User: The target is UPF0102 protein HYW15_00700 from the Parcubacteria group.

Target sequence: MKTQKQVVGNIGEDLASMFLMKHGFKVIERNYRKKWGEIDIVAEKEGVLHFVEVKAISNPNFRPEDAMRAWKKQRLSRAIRTYLLDHKIPDETDFRIDIAAVFLDFLHKKARIRMLENVNL

Starting nanobody, numbered sequentially along the chain: QLQLVESGGGLVQAGGSMRLSCAASGSIGNRRMGWHRQAPGKQRELVAAILFGETEYDDSVKGRFTISRDNTKNTVYLQMNSLKVEDTAVYYCARLSIYSSSDAAYWGQGTQVTVSS

Predicted structure:
Amino acid sequence: MKTQKQVVGNIGEDLASMFLMKHGFKVIERNYRKKWGEIDIVAEKEGVLHFVEVKAISNPNFRPEDAMRAWKKQRLSRAIRTYLLDHKIPDETDFRIDIAAVFLDFLHKKARIRMLENVNL
Amino acid sequence: QLQLVESGGGLVQAGGSMRLSCAASGSIGNRRMGWHRQAPGKQRELVAAILFGETEYDDSVKGRFTISRDNTKNTVYLQMNSLKVEDTAVYYCARLSIYSSSDAAYWGQGTQVTVSS
Repeated sequence: MKTQKQVVGNIGEDLASMFLMKHGFKVIERNYRKKWGEIDIVAEKEGVLHFVEVKAISNPNFRPEDAMRAWKKQRLSRAIRTYLLDHKIPDETDFRIDIAAVFLDFLHKKARIRMLENVNL
Repeated sequence: QLQLVESGGGLVQAGGSMRLSCAASGSIGNRRMGWHRQAPGKQRELVAAILFGETEYDDSVKGRFTISRDNTKNTVYLQMNSLKVEDTAVYYCARLSIYSSSDAAYWGQGTQVTVSS
């Protein structure tokens, strides 16, 4: 049985994926996982590779800028490095790291997505 | 075309400290950046590299040198402590390949570091 946190996270990732596709992204892979880190969504748009961290949020006062703690940055950076090496991504390939903050309003069955684009780890 | 400009080199006594800076003309965020050095008569060798928050160092400088970066200033730093005469070299900033420590897409002009006994 999935926990409520897992259900909320899964909904957030599905919504983020749909949002990305509606905005011209090609979703390449979801849930790239290693022992040392994970990437929620790997996507591409206009020749640029995007590593997207999804944060599902039910508190409307949460600031997406606070979504990346040092520990999470380290895990994401390790996973991205592994992805680049595993897929032999050329050194000159442009890539970005984005945060998709998915605000879920379960009472009104609504969702809103805010993208924090091109963050640095 | 990315340009890299090193600064902060000079003369220092053994046991001393020095900080090198590398200013980039464009974004270096989320790129593998690093420092190489070339002593007289020797080949250029990797000293330190940084990709995201992950660092790597040549064994001869571990515990003495620290690489860091400030992505808002597009600047990479090399803090060098407990300097030894054998650290004397021209130090080059580089945007490095993730596949090879000897390959770089862009090199700086170099800054001389001279450690006197």

Model: All structures and binding effects here come from a computer model's assessment of the interface, not from measurement.

User: What do the binder edits S97A and I98D do?

Model: In CDR3, Ser97 and the backbone of Ile98 hydrogen-bond to target Asp91, and Ile98 rests against target Leu84 and Leu85. The modelled interaction gets weaker. No reliable pose emerges, but an aspartate beside leucines and another acid is a plausible mismatch.

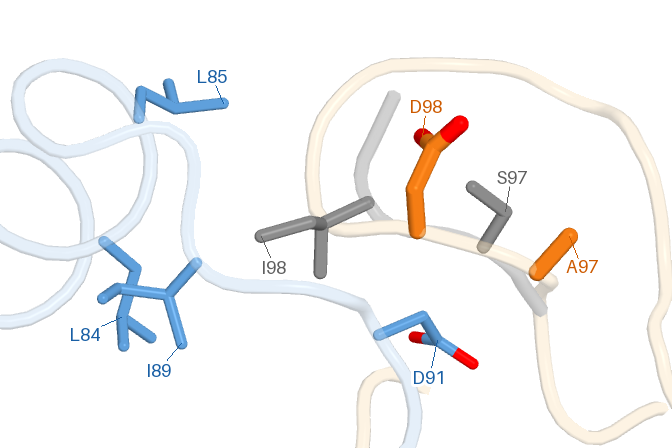
S97A and I98D near target Leu84, Leu85 and Asp91, with old side chains gray, new ones orange and target residues blue. Throughout, dashed lines are the polar contacts of just the one model drawn; only those that persist from model to model count as bonds in the text.

User: What about N30Y?

Model: Asn30 in CDR1 touches target Phe95 and hydrogen-bonds to the target backbone at Val119 and Leu121. The mutant is a poorer predicted binder. Its placement is uncertain, though a bulky ring probably cannot reproduce the small amide's bonds.

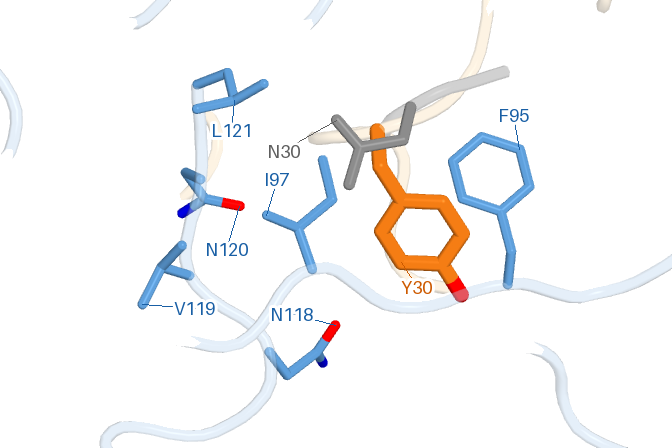
N30Y beside target Phe95, Val119 and Leu121.

User: How do F52I and E54D fare together?

Model: In CDR2, Phe52 lies against target Ser77, Ile80, Phe95, Ile97 and Leu121, while Glu54 forms a salt bridge with target Arg78. The pair is computed to be favorable, and this mutant becomes the parent for further edits. Ile52 retains target Ser77, Ile97 and Leu121, and Asp54 keeps the bridge while adding a hydrogen bond to target Gln74. New binder backbone bonds to target Ser77 and Arg81 suggest that smaller side chains allow closer seating against the helix, though neither edit can be credited alone.

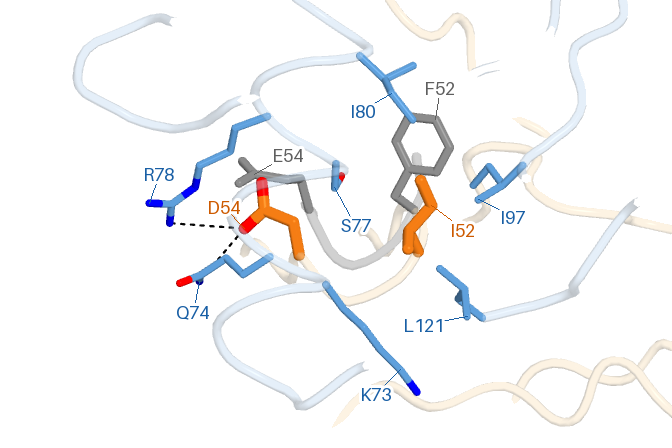
F52I and E54D among target Gln74, Ser77, Arg78, Ile97 and Leu121.

User: And D54E with Y99L?

Model: Asp54 engages target Gln74 and Arg78. Tyr99 in CDR3 contacts target Leu84, Leu85 and Asp91 and hydrogen-bonds to the target backbone at Leu84 and Ile89. The modelled interaction gets much weaker, with no dependable pose. Leucine lacks both the ring and the hydroxyl, a likely cost, although the return to glutamate may contribute.

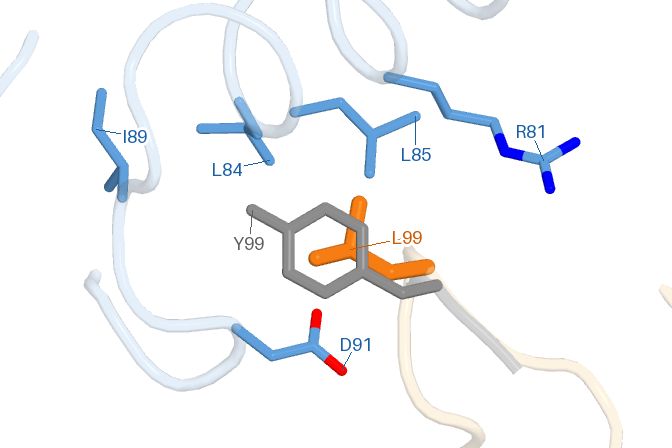
Y99L near target Leu84, Leu85, Ile89 and Asp91.

User: What happens with D54R and S97T?

Model: Asp54 pairs with target Arg78, and Ser97 bonds to target Asp91. This is a far poorer predicted binder. The model cannot place it confidently, but repulsion between the new arginine and target Arg78 is a reasonable suspect. The threonine's share is unknown.

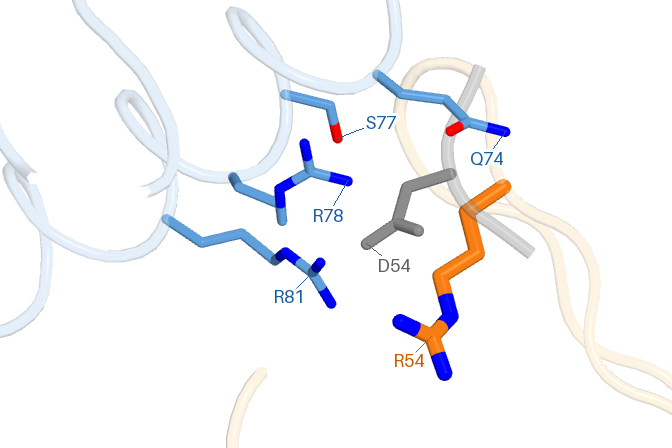
D54R beside target Gln74, Arg78 and Arg81.

User: What does I52Q do?

Model: Binder Ile52 sits against target Ser77, Ile97 and Leu121. The edit is computed to be strongly unfavorable. There is no trustworthy structure, but burying a polar amide in this largely hydrophobic patch is probably costly.

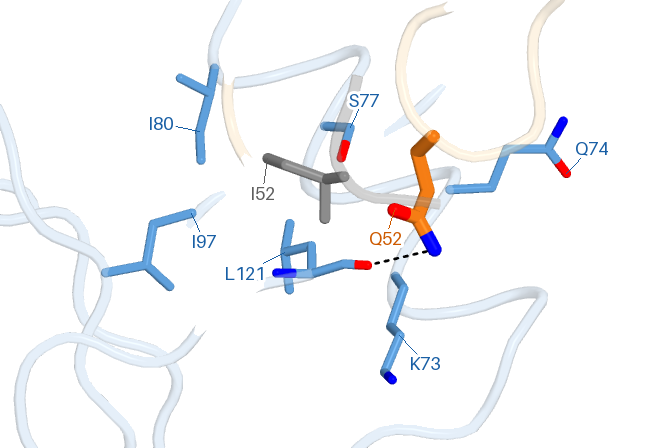
I52Q among target Ser77, Ile97 and Leu121.

User: How about N30W with R95K?

Model: Asn30 touches target Phe95 and Ile97 and bonds to the backbone of target Val119 and Leu121, while Arg95 in CDR3 has no steady partner. The modelled interaction weakens. Trp30 spreads over target Phe95, Ile97, Asn120 and Leu121 but loses the backbone bonds, and Lys95 remains unengaged. Together with N30Y, this suggests that bulk is a poor substitute for asparagine's hydrogen bonding.

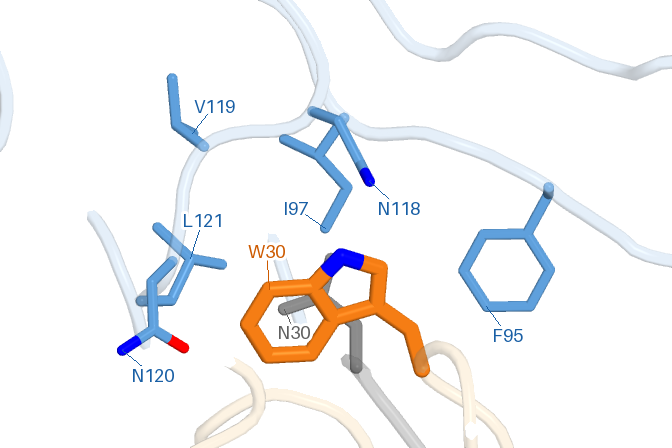
N30W near target Phe95, Ile97, Asn120 and Leu121.

User: And I98H?

Model: In this parent, Ile98 leans on target Arg81, and its backbone bonds to target Arg81 and Asp91. Histidine makes a poorer predicted binder. It keeps those backbone bonds and shifts onto target Leu84, while binder Asp54 loses its hydrogen bond to target Gln74. The polar ring may be shedding water without gaining a bond in return.

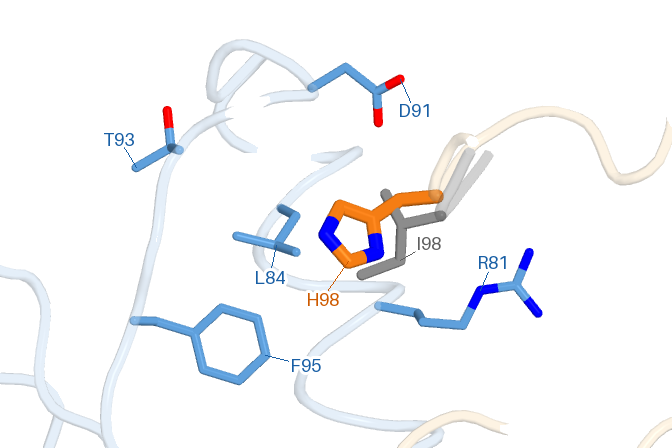
I98H beside target Arg81, Leu84 and Asp91.

User: What comes of D54E with S97R?

Model: Asp54 bonds to target Gln74 and Arg78, and Ser97 to target Asp91. The combination is computed to be unfavorable. Yet Arg97 forms salt bridges with target Asp91 and Glu92, and Glu54 keeps its bridge while trading target Gln74 for Ser77. These contacts do not readily explain the decline.

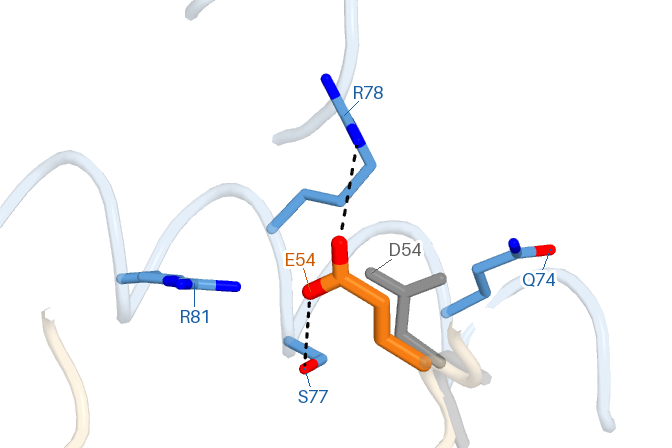
D54E near target Gln74, Ser77 and Arg78.

User: What about I98Y?

Model: Ile98 again starts against target Arg81, with backbone bonds to that residue and target Asp91. The modelled interaction gets stronger, and the edit is carried forward. Tyr98 preserves those bonds, contacts target Leu84, Asp91 and Phe95, and hydrogen-bonds to the backbone of target Thr93. Tyrosine seems long enough to cover the hydrophobic surface and reach a polar partner that histidine misses.

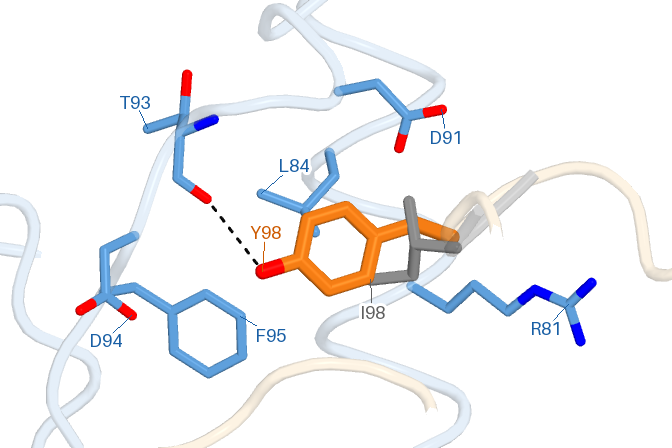
I98Y among target Leu84, Asp91, Thr93 and Phe95.

User: How do G29L and G53A fare?

Model: Gly29 in CDR1 has no stable contact, and Gly53 in CDR2 only grazes target Lys73, Gln74 and Ser77. The mutant is a better predicted binder and becomes the parent. Leu29 meets target Asn120, while Ala53 touches target Lys73 and bonds through its backbone to target Ser77. Binder Arg95 also gains a salt bridge to target Glu92. Replacing glycines may fill space and steady the loops, but the two effects are not separated.

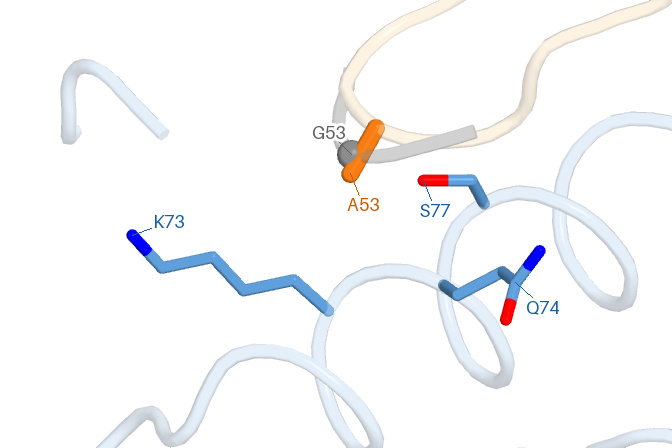
G53A beside target Lys73, Gln74 and Ser77.

User: And R95Y with A105R?

Model: Both CDR3 residues meet target Glu92, Arg95 through a salt bridge and Ala105 through simple contact. Predicted binding is essentially unchanged, so the parent stays. Tyr95 has no steady partner, while Arg105 takes over the bridge, so one charge pair may simply replace another.

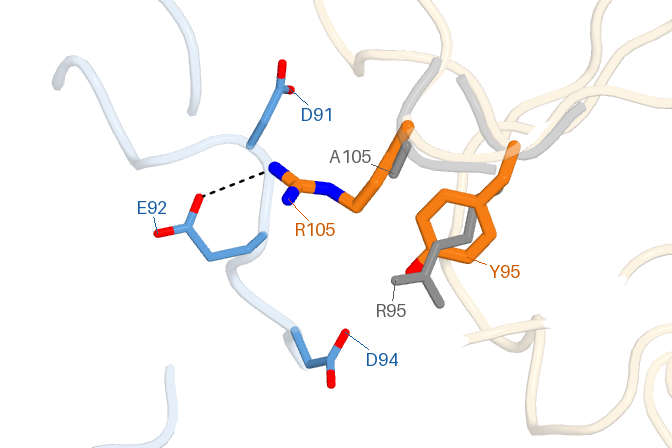
R95Y and A105R near target Asp91, Glu92 and Asp94.

User: What do D54F and R95N do?

Model: Asp54 and Arg95 form salt bridges with target Arg78 and Glu92, respectively. The modelled interaction gets weaker. Phe54 lies against target Ser77 and Arg78, Asn95 makes no lasting contact, and binder Arg31 loses its bridge to target Asp94. Giving up these charge pairs together probably outweighs the added packing.

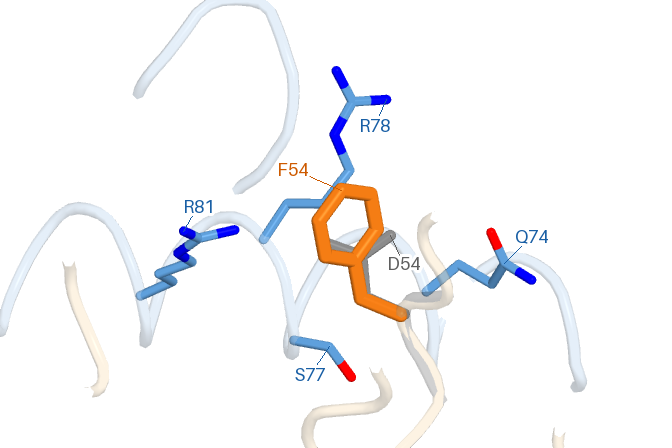
D54F beside target Ser77 and Arg78.

User: How about D54L with Y98I?

Model: Asp54 pairs with target Arg78, while Tyr98 now contacts target Leu84, Glu92 and Phe95 and bonds to the backbone of target Thr93. The pair is computed to be about neutral and is not kept. Leu54 touches target Arg78 without a bridge, and Ile98 retains only its backbone bonds and contact with target Leu84. The contacts leave unclear why these losses cost so little, but position 54 evidently need not be acidic.

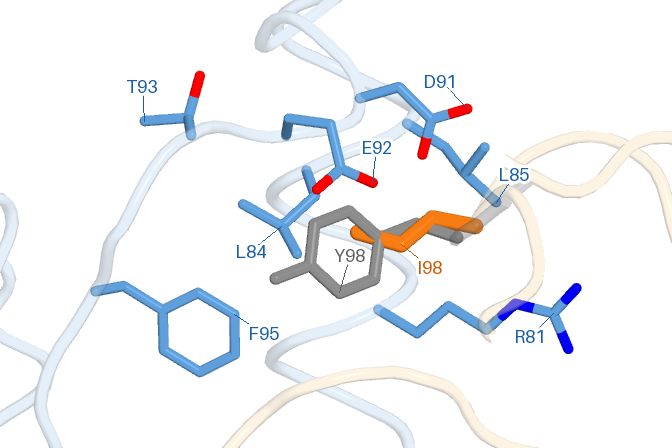
Y98I among target Leu84, Glu92, Thr93 and Phe95.

User: What happens with R32S and D54Y?

Model: Arg32 in CDR1 sits near the like charge of target Arg81, and Asp54 bridges to target Arg78. The modelled interaction holds about level, leaving the parent in place. Ser32 hardly reaches target Arg81, while Tyr54 hydrogen-bonds to it and lies along target Gln74, Ser77 and Arg78. Reduced repulsion and new contacts may offset the lost bridge.

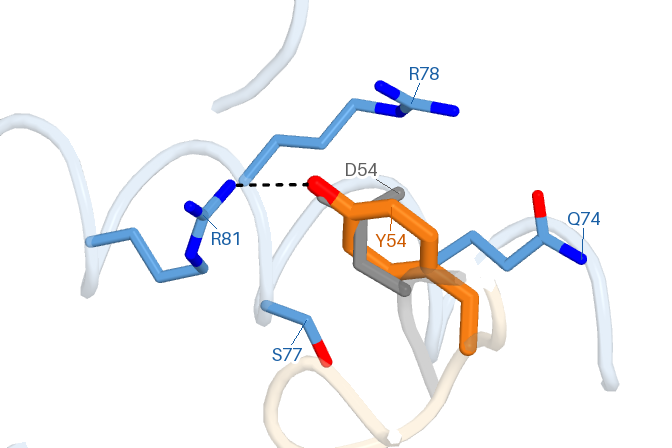
D54Y near target Gln74, Ser77, Arg78 and Arg81.

User: And R32K with S97I?

Model: Arg32 is close to target Arg81, and Ser97 hydrogen-bonds to target Asp91. This is a comparable predicted binder, and the parent is retained. Lys32 has no steady contact, and the binder's new Ile97 rests on target Asp91 without the bond. The salt bridges to target Arg78 and Arg81 also disappear, perhaps cancelling any relief from repulsion.

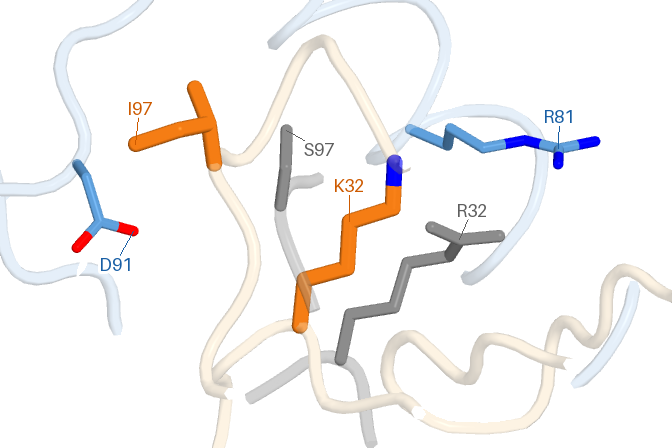
R32K and S97I beside target Arg81 and Asp91.

User: What about L51I with A53D?

Model: In CDR2, Leu51 presses against target Arg81, while Ala53 touches target Lys73 and makes a backbone bond to target Ser77. The edits are computed to be unfavorable. Ile51 only brushes the helix, and Asp53 keeps alanine's contacts without forming a salt bridge to the lysine. Looser packing, an unpaired charge or both could be responsible.

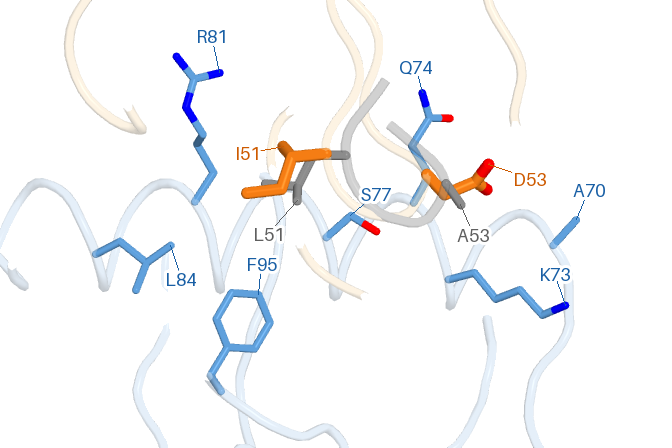
L51I and A53D near target Lys73, Ser77, Arg81 and Leu84.

User: Which design ranks highest overall?

Model: The mutant carrying G29L, F52I, G53A, E54D and I98Y is a far better predicted binder than the start, with a confidently modelled interface.

Its sequence: QLQLVESGGGLVQAGGSMRLSCAASGSILNRRMGWHRQAPGKQRELVAAILIADTEYDDSVKGRFTISRDNTKNTVYLQMNSLKVEDTAVYYCARLSYYSSSDAAYWGQGTQVTVSS

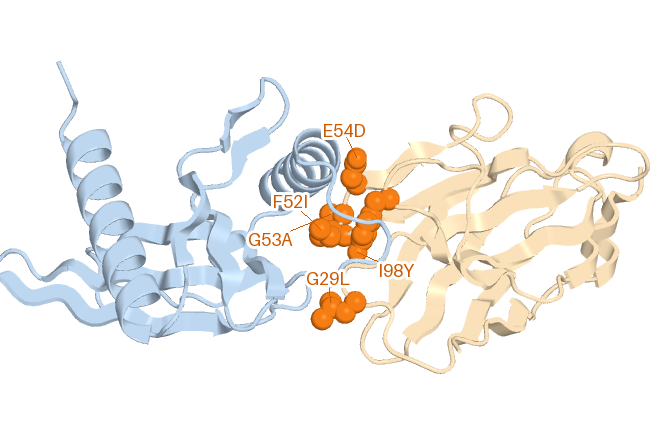
The whole complex, with the target pale blue, the binder pale orange and side chains that differ from the start as orange spheres.

User: What does this target want from a binder?

Model: The predictions favor a hydrophobic residue at binder position 52, with isoleucine against target Phe95, Ile97 and Leu121. They also favor tyrosines at 98 and 99, which pack around target Leu84 and hydrogen-bond to the target backbone. Position 30 prefers a small hydrogen-bonding side chain like asparagine. Leu29 and Ala53 help as a pair, and Leu51 supplies packing against the helix.

Complementary charges surround these contacts: binder Asp54 and Glu56 face target Arg78 and Arg81, while binder Arg31 and Arg95 face the acidic loop holding target Glu92 and Asp94. Individual bridges appear negotiable, since leucine or tyrosine at 54 is tolerated alongside other edits.

The predictions argue against glutamine at 52, large rings at 30 and histidine at 98. With less certainty, because the evidence comes from paired edits, they also discourage arginine at 54, aspartate at 98, replacing Tyr99, combining Ile51 with Asp53, and removing the charges at 54 and 95 together.